# Reading substitutions in a minibinder against endonuclease YncB

The target is endonuclease YncB, of the thermonuclease family.

Target sequence: MLLRRPFRIRLAAALVAAALPLAAHAEAIDGDRIVIIDGDTVALPCVAPSKGCAEKIRFIDIDAPETFRPRCENERRVGLEAKARVAKLLRGATVYVERSGRKDRYGRTLANLTTADGDVGDVLVRGGLALPYRPGAEAKAARTAHWCGENL

Starting binder sequence: QYDSYYDYFYELDQEYQEKIQIIREIARIITYNNGGDEDDYEDLADELVDDFQYYFYANNQYYYYQ

The two are predicted to dock like this:
Amino acid sequence: MLLRRPFRIRLAAALVAAALPLAAHAEAIDGDRIVIIDGDTVALPCVAPSKGCAEKIRFIDIDAPETFRPRCENERRVGLEAKARVAKLLRGATVYVERSGRKDRYGRTLANLTTADGDVGDVLVRGGLALPYRPGAEAKAARTAHWCGENL
Amino acid sequence: QYDSYYDYFYELDQEYQEKIQIIREIARIITYNNGGDEDDYEDLADELVDDFQYYFYANNQYYYYQ
């Protein structure tokens, strides 16, 4: 005759709104194994060599000066300094890769690299070795003018 | 003075440019010998250069730092 009082289950604690990290895919990689292509582009190491095995990473929202087809010698010089700075940041470091979940039109993964020294892209911009990226021909022309000294 | 990474990449990037010119010439020969056109050449050349870029920098960077 006392079986009409069910135990109350605390269901309110089950409303952990799944504030689960949805897009963060922090992968730890040995920085000595990351291949430096240019100041804003690296490739992650292959587990086994095969065509297309290497994931190319494009750093988010920055643009490093060109070293392959530079528009002036200053662009080449600063681009080489950017590559050298990336190498210095990655050598001997544990590198965390944070993928955005997006790729650019060339199939490169849009992601950031982070070390104990902070975000690699941020280090480059603060050091004057890269610029904030904005899309479009006008923004590209402005970045080119920045490196090649249109205002003498 | 330049640091060692700067001088290293300066020389490496020059060597890379020389080698991709050879690769593009090979792609041109293959394409036209098989009856391909300029678009077929550009597609093959771009694919071969893209595959070579990783291989080139990986092998030089990895062995140089070991």
């Amino acid at each position: 005759m006392l079986l009409r009082r069910p135990f109350r289950i605390r269901l309110a604690a089950a409303l952990v709104a799944a504030a689960l990290p949805l897009a963060a895919h922090a992968e730890a990689i040995d920085g000595d194994r990351i291949v430096i292509i240019d100041g804003d582009t690296v490739a992650l190491p292959c587990v086994a060599p095969s065509k297309g095995c290497a994931e190319k990473i494009r750093f988010i929202d920055i643009d490093a000066p060109e070293t392959f087809r530079p528009r002036c010698e200053n662009e080449r010089r600063v681009g080489l300094e950017a590559k050298a700075r990336v190498a210095k940041l990655l050598r001997g470091a544990t590198v965390y890769v944070e993928r955005s979940g997006r790729k650019d039109r060339y199939g490169r993964t849009l992601a950031n690299l982070t070390t104990a020294d902070g975000d690699v892209g941020d280090v480059l911009v603060r050091g004057g070795l890269a610029l904030p990226y904005r899309p479009g021909a006008e923004a590209k022309a402005a970045r080119t003018a920045h490196w090649c000294g249109e205002n003498l | 003075q330049y640091d060692s990474y700067y001088d290293y990449f300066y020389e490496l990037d020059q060597e890379y440019q020389e080698k991709i010119q050879i690769i593009r010439e090979i792609a041109r020969i293959i394409t036209y010998n098989n009856g391909g056109d300029e678009d077929d050449y550009e597609d093959l050349a771009d694919e071969l250069v893209d595959d070579f870029q990783y291989y080139f920098y990986a092998n030089n960077q990895y062995y140089y730092y070991q």

All structures and binding effects described here are computed predictions rather than measurements.

## Q17E

Problem: Gln17, in the binder's first helix, only grazes target Phe68. Is Q17E predicted to enhance binding?

Solution: Yes, predicted binding improves, and this mutant becomes the parent for the next substitutions. Glu17 rests against target Phe68 and hydrogen-bonds to the backbone of target Arg69, while binder Tyr57 leaves Phe68. A carboxylate is a good hydrogen-bond acceptor, and its charge probably suits the nearby arginine.

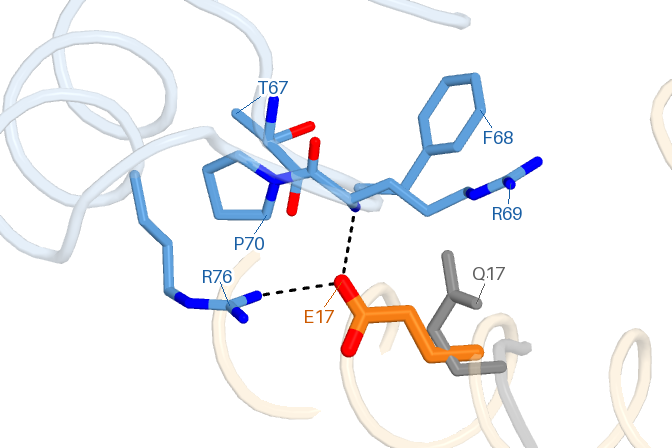
Q17E near target Phe68 and Arg69, with the old side chain gray, the new one orange and target residues blue. Dashes in these pictures mark polar contacts in a single prediction; the text goes by what most predictions agree on, which may be fewer bonds.

## Q21D+D51E+Y65F

Problem: Binder Gln21 has no lasting partner. In the second helix, Asp51 touches target Lys51, and Tyr65 meets target Asp32 and Arg91. Would you expect Q21D+D51E+Y65F to loosen the binder's hold?

Solution: No, the modelled hold tightens, and all three substitutions are kept. Asp21 forms a salt bridge with target Arg69, Glu51 adds a hydrogen bond to the target's Gly52 backbone, and Phe65 retains target Arg91. The new polar contacts plausibly help, though their contributions cannot be separated.

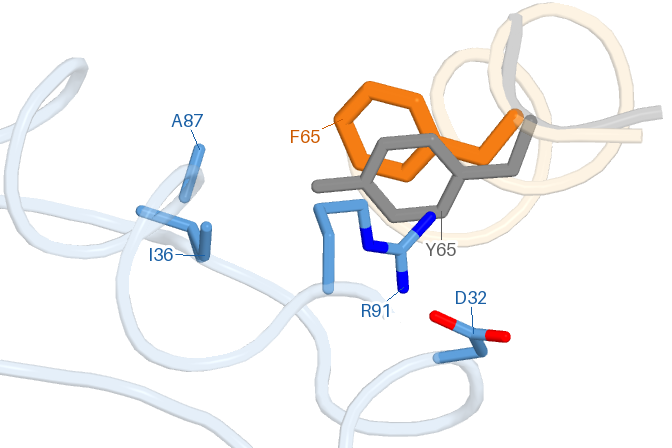
Y65F beside target Asp32 and Arg91.

## F9S+Y10K+Y16M

Problem: In the binder's first helix, Phe9 lies against target Ile36, Lys83, Ala84 and Ala87, Tyr10 against target Leu80, and Tyr16 against target Phe68. In which direction does F9S+Y10K+Y16M push binding?

Solution: Nowhere much; predicted binding stays about level, and the parent is retained. Ser9 hydrogen-bonds to target Lys83, while Lys10 and Met16 keep their predecessors' partners. Gains and losses may be cancelling.

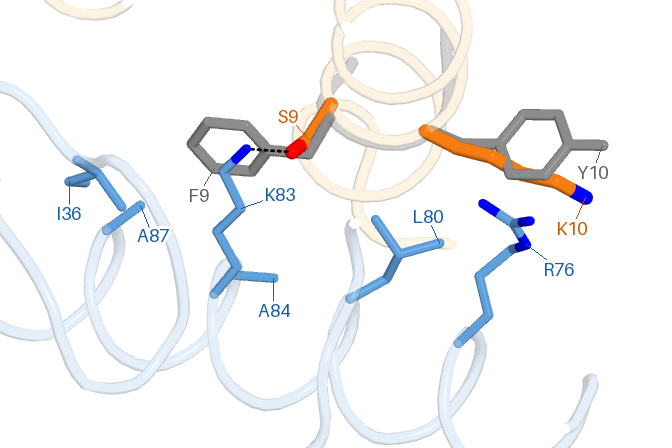
F9S and Y10K near target Ile36, Leu80 and Lys83.

## F9S+D13E+Y57E

Problem: Binder Phe9 covers the patch around target Ala84, Asp13 bonds to target Thr67 and Lys83, and Tyr57 leans on target Ile37. Does F9S+D13E+Y57E enhance predicted binding?

Solution: No, it greatly reduces predicted binding, and the mutant cannot be placed reliably on the target. Since Ser9 is tolerated in the previous mutant, suspicion falls on the longer acid at 13 or the charge introduced beside the target's hydrophobic Ile37.

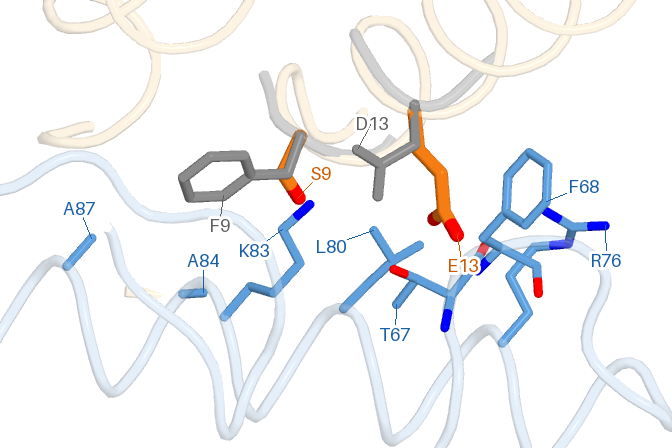
F9S and D13E overlaid on the parent's pose, near target Thr67 and Lys83.

## D3E+F9S+Y10K

Problem: Asp3, in a binder loop, makes a salt bridge with target Lys88. Binder Phe9 and Tyr10 face the target helix carrying Leu80 and Lys83. Would you expect D3E+F9S+Y10K to loosen the hold?

Solution: No, the predicted hold tightens, making this the new parent. Glu3 has no regular contact, Ser9 hydrogen-bonds to target Lys83, and Lys10 lies along target Leu80. Binder Tyr5 shifts from target Lys88 to Lys83, and binder Gln61 gains a bond to the target's Ile34 backbone. Y16M may have masked a benefit of F9S+Y10K earlier, or D3E may contribute here.

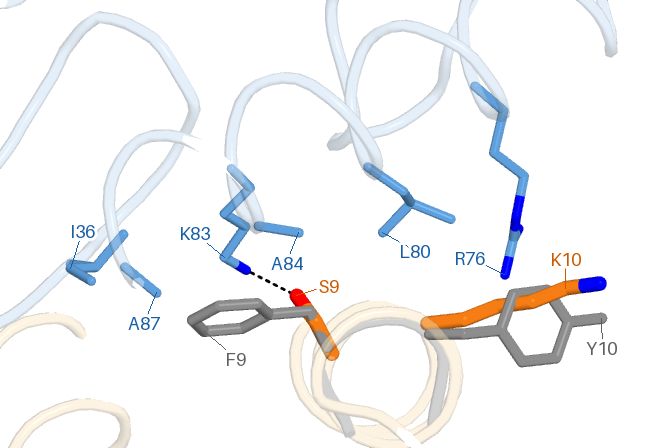
F9S and Y10K facing target Leu80, Lys83 and Ala84.

## D13E+Q14D+D21E

Problem: Binder Asp13 bonds to target Thr67 and Lys83, Gln14 brushes target Arg76, and Asp21 pairs with target Arg69. In which direction does D13E+Q14D+D21E push binding?

Solution: Sharply downward, in the prediction. Both salt bridges survive, but Glu13 loses the hydrogen bond to Thr67, and binder Tyr5 and Tyr6 shed some packing. Despite new contacts elsewhere, the longer acids may nudge the first helix out of its best fit.

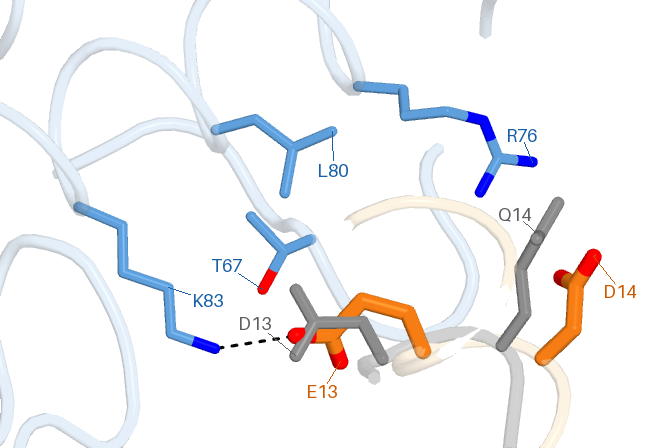
D13E and Q14D near target Thr67, Arg76 and Lys83.

## D21G+E47S+F65V

Problem: Binder Asp21 and Glu47 form salt bridges with target Arg69 and Lys51, respectively, while Phe65 rests on target Arg91. Is D21G+E47S+F65V expected to enhance binding?

Solution: No, computed binding falls steeply. None of the smaller residues keeps a lasting contact, probably for lack of charge or reach. Glycine may also destabilize the helix.

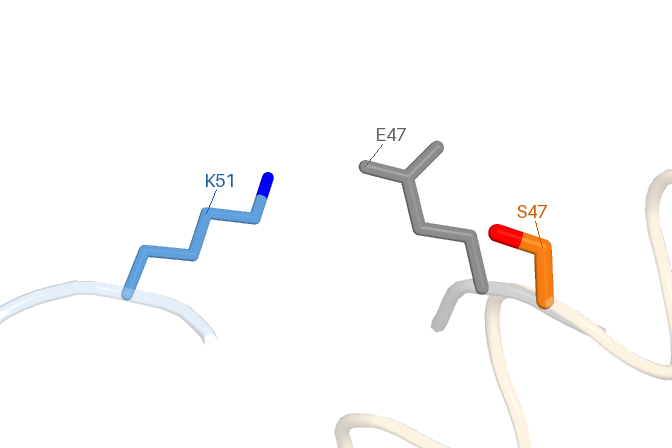
E47S beside target Lys51.

## Y16M

Problem: Binder Tyr16 sits against target Phe68. Would you expect Y16M alone to loosen the hold?

Solution: Yes, the modelled hold loosens. Met16 makes no consistent contact here, and the binder's second helix loses a hydrogen bond to target Lys56 and packing against target Pro45. Methionine can reach Phe68, as in F9S+Y10K+Y16M, but an aromatic ring seems the more dependable partner.

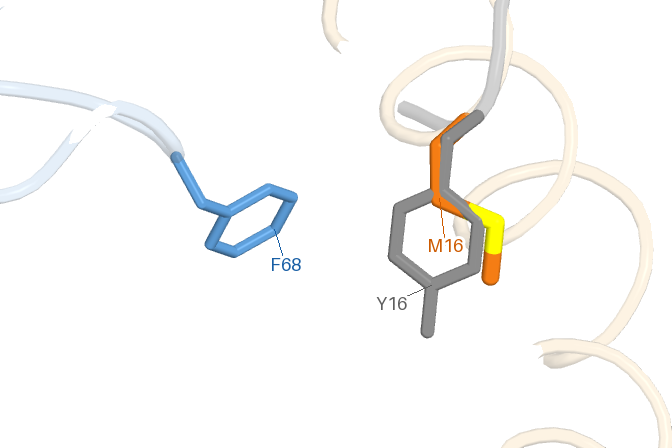
Y16M beside target Phe68.

## I20S

Problem: Binder Ile20, a helical turn further along, also touches target Phe68. In which direction does I20S push binding?

Solution: Hardly anywhere; predicted binding is about the same, and the parent keeps Ile20. Ser20 only skims the ring, suggesting that this contact contributes little.

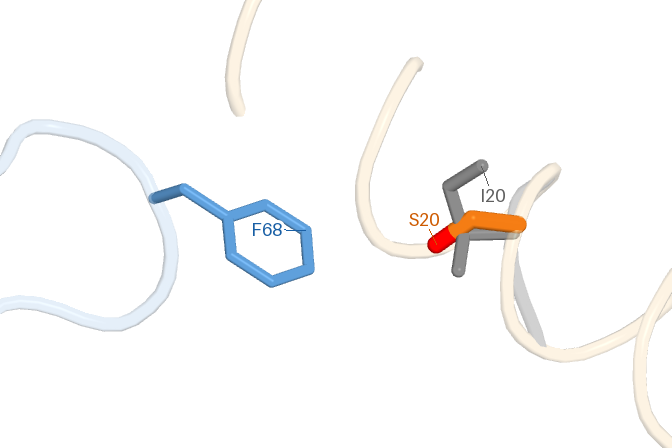
I20S beside target Phe68.

## S9Q+I20Y+Y54F

Problem: Binder Ser9 bonds to target Lys83, and Ile20 touches target Phe68. Binder Tyr54 nestles among target Val35, Ala43, Pro45, Cys46 and Ala54, hydrogen-bonding to the Cys46 backbone. Does S9Q+I20Y+Y54F enhance predicted binding?

Solution: No, predicted binding is far weaker. Gln9 retains its bond and Tyr20 adds contact with target Arg69, but Phe54 loses Pro45 and the backbone bond. The missing hydroxyl is a plausible cause, although binder Asp13 also loses its bond to target Thr67.

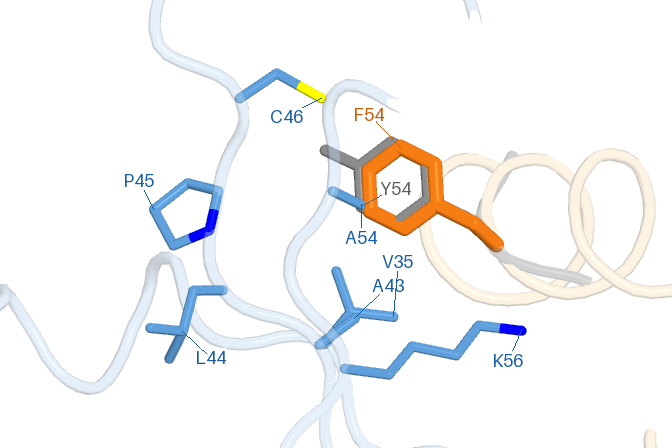
Y54F among target Val35, Ala43, Pro45 and Cys46.

## E51R

Problem: Binder Glu51 touches target Lys51 and bonds to the target's Gly52 backbone. Would you expect E51R to loosen the hold?

Solution: Yes, the predicted hold loosens greatly, and no trustworthy bound arrangement emerges. Arginine probably repels the target lysine, and its side chain cannot replace glutamate as a hydrogen-bond acceptor.

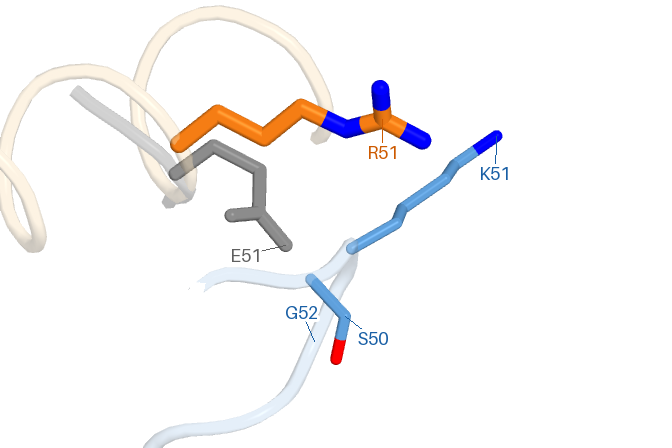
E51R overlaid on the parent's pose, near target Ser50, Lys51 and Gly52.

## D13E+Y16A+E47K

Problem: Binder Asp13 links target Thr67 and Lys83, Tyr16 meets target Phe68, and Glu47 pairs with target Lys51. In which direction does D13E+Y16A+E47K push binding?

Solution: Far downward, as modelled. Ala16 and Lys47 lose their partners, Glu13 keeps its salt bridge without the Thr67 hydrogen bond, and binder Ser9 stops bonding to Lys83. All three substitutions could hurt, through altered reach, lost packing and reversed charge.

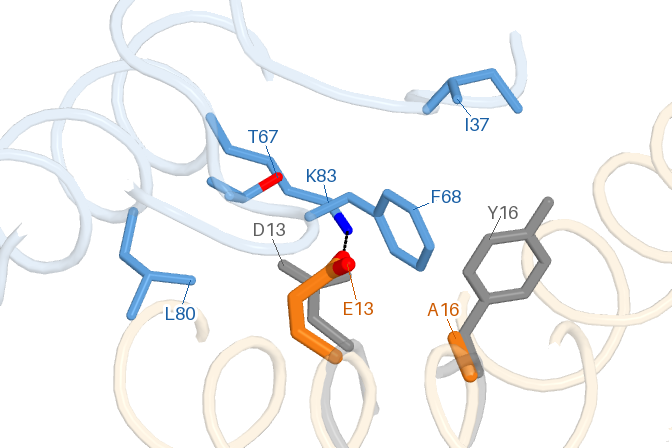
D13E and Y16A near target Thr67, Phe68 and Lys83.

## Y6F+E47Q+F65L

Problem: Binder Tyr6 lies across target Arg77, Leu80 and Glu81. Binder Glu47 and Phe65 engage target Lys51 and Arg91, respectively. Is Y6F+E47Q+F65L predicted to enhance binding?

Solution: No, it strongly reduces computed binding. Phe6 loses Arg77, neutral Gln47 loses the salt bridge, and Leu65 only brushes target Asp32 and Arg91. Binder Glu51 and Gln61 also give up bonds to the target backbone. These seemingly conservative changes may add up.

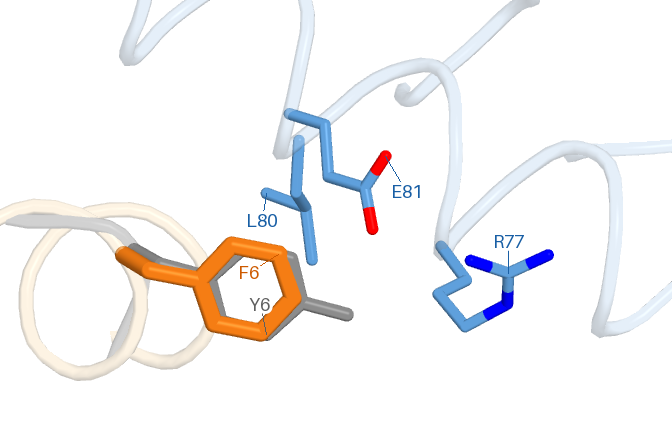
Y6F beside target Arg77, Leu80 and Glu81.

## E11D

Problem: Glu11, in the binder's first helix, has no regular target partner. Would you expect E11D to loosen the hold?

Solution: No, the predicted hold is essentially unchanged, and the parent stays. Asp11 likewise lacks a partner and carries the same charge, which probably explains the indifference.

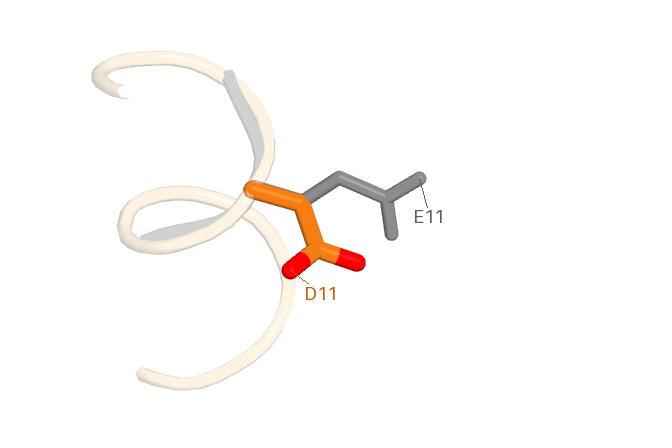
E11D, with no target residue close enough to draw.

## Y5V+D50M+Y55R

Problem: Binder Tyr5 covers target Lys83, Ala84 and Ala87, and Asp50 forms a salt bridge and backbone hydrogen bond with target Lys56. Binder Tyr55 skims the target loop around Pro49. In which direction does Y5V+D50M+Y55R push binding?

Solution: Steeply downward, by prediction, with no dependable placement from which to read contacts. Possible causes are the lost ring, the lost acid and a new positive charge near a lysine-bearing loop.

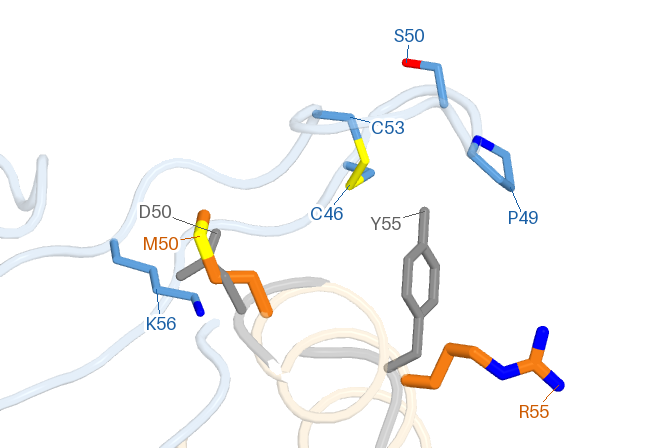
Y55R and D50M overlaid on the parent's pose, near target Pro49, Cys53 and Lys56.

## Y6M+E17K+Q53L

Problem: Binder Tyr6 sits around target Leu80, and Glu17 engages target Phe68 and Arg69. Binder Gln53 touches target Ile37 and bonds to target Lys56. Does Y6M+E17K+Q53L enhance predicted binding?

Solution: No, predicted binding drops greatly, and the binder sits differently. Met6 has no stable contact, Lys17 bonds to the target's Asp32 backbone, and Leu53 grazes target Ala54. Charge reversal beside Arg69 may help dislodge the original arrangement.

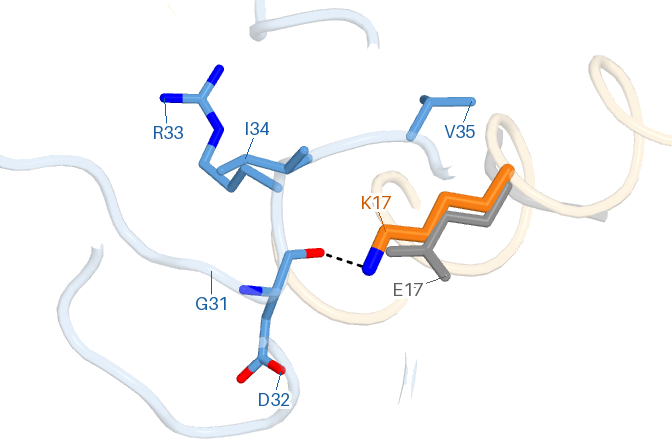
E17K near target Asp32 and Arg33, with the parent overlaid on the mutant's pose.

## D21E+Q53W+F65W

Problem: Binder Asp21 pairs with target Arg69, Gln53 meets target Ile37 and Lys56, and Phe65 touches target Arg91. Would you expect D21E+Q53W+F65W to loosen the hold?

Solution: Yes, the computed hold is much looser. No convincing complex forms in the model, so contacts cannot explain the loss. The tryptophans may be too bulky, and D21E also appears in an earlier mutant that fares poorly.

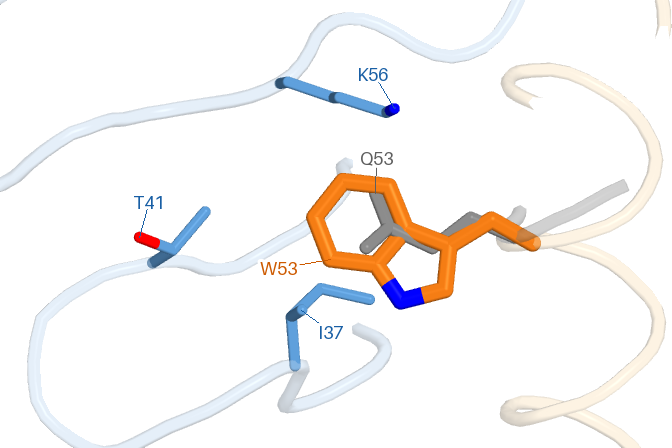
Q53W near target Ile37, Thr41 and Lys56.

## K10I

Problem: Binder Lys10 lies along target Leu80. In which direction does K10I push binding?

Solution: Downward, in the prediction. Ile10 still touches Leu80, but binder Ser9 and Asp13 lose their hydrogen bonds to target Lys83 and Thr67, and binder Glu17 stops packing against target Arg69. A side chain branched close to the backbone may shift the helix in a way that lysine and tyrosine do not.

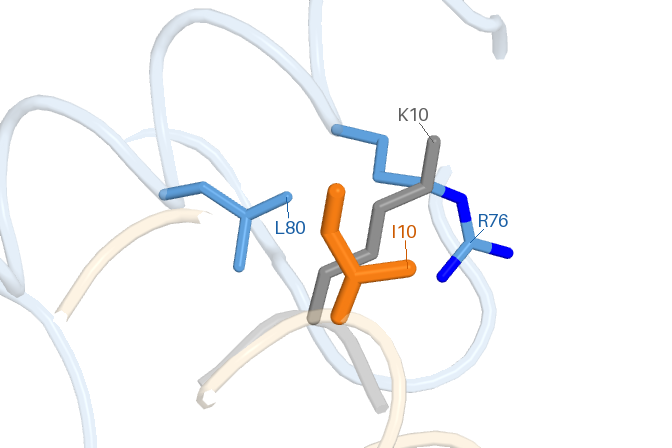
K10I beside target Arg76 and Leu80.

## E17H+E51Y+Y57F

Problem: Binder Glu17 and Glu51 bond to the target backbone at Arg69 and Gly52, respectively, and Tyr57 leans on target Ile37. Is E17H+E51Y+Y57F expected to enhance binding?

Solution: No, predicted binding is greatly reduced, and the binder's position becomes uncertain. Removing acids beside positively charged target loops is a likely reason, though Y57F may contribute.

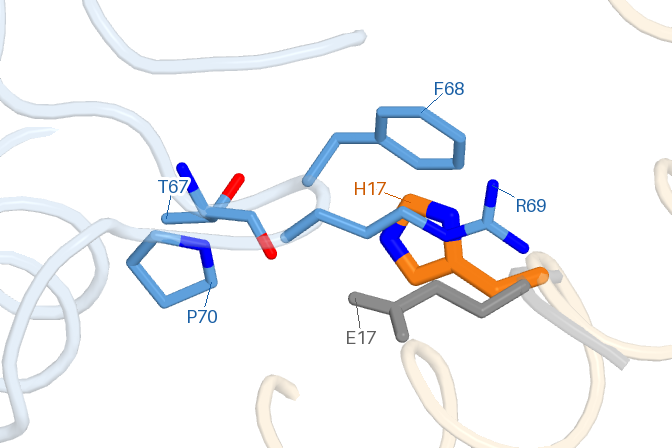
E17H overlaid on the parent's pose, near target Phe68 and Arg69.

## The resulting design and what the target favors

The best design is the parent established by D3E+F9S+Y10K. It carries D3E+F9S+Y10K+Q17E+Q21D+D51E+Y65F, has a confidently modelled interface, and is predicted to bind far better than the start.

Final binder sequence: QYESYYDYSKELDQEYEEKIDIIREIARIITYNNGGDEDDYEDLADELVDEFQYYFYANNQYYYFQ

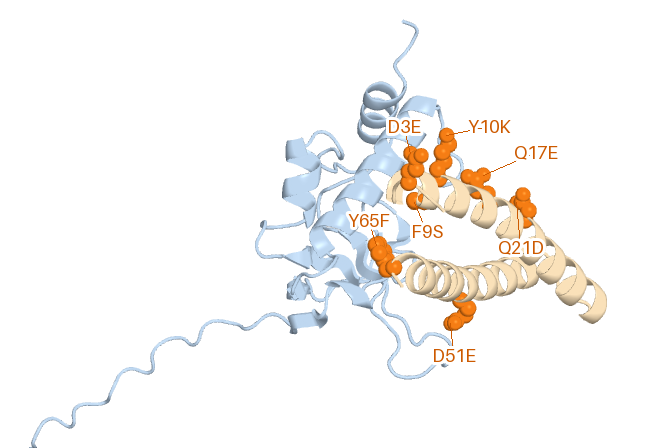
The final complex, with the target pale blue, the binder pale orange and side chains that differ from the start as orange spheres.

The predictions favor acids facing the target's basic residues: binder Asp13 at target Lys83, Glu17 and Asp21 at target Arg69, Glu47 and Glu51 at target Lys51, and Asp50 at target Lys56. Single substitutions support Glu17 and Glu51; the others rest on combined changes. Length seems to matter too, since every mutant with glutamate at 13 or 21 fares far worse, although neither is tested alone.

For packing, the models favor an aromatic ring at binder position 16 against target Phe68. With less direct evidence, they favor Tyr5 and Tyr6 on the target helix, Tyr54 with its hydroxyl at target Cys46, Tyr57 on target Ile37 and Phe65 on target Arg91. Binder Ser9, Gln53 and Gln61 supply hydrogen bonds, while binder positions 11 and 20 tolerate aspartate and serine, respectively.

The predictions argue against positive charge at binder position 51, and probably at 17 and 47, against isoleucine at 10 and methionine at 16, and against giving up several salt bridges and aromatic contacts together.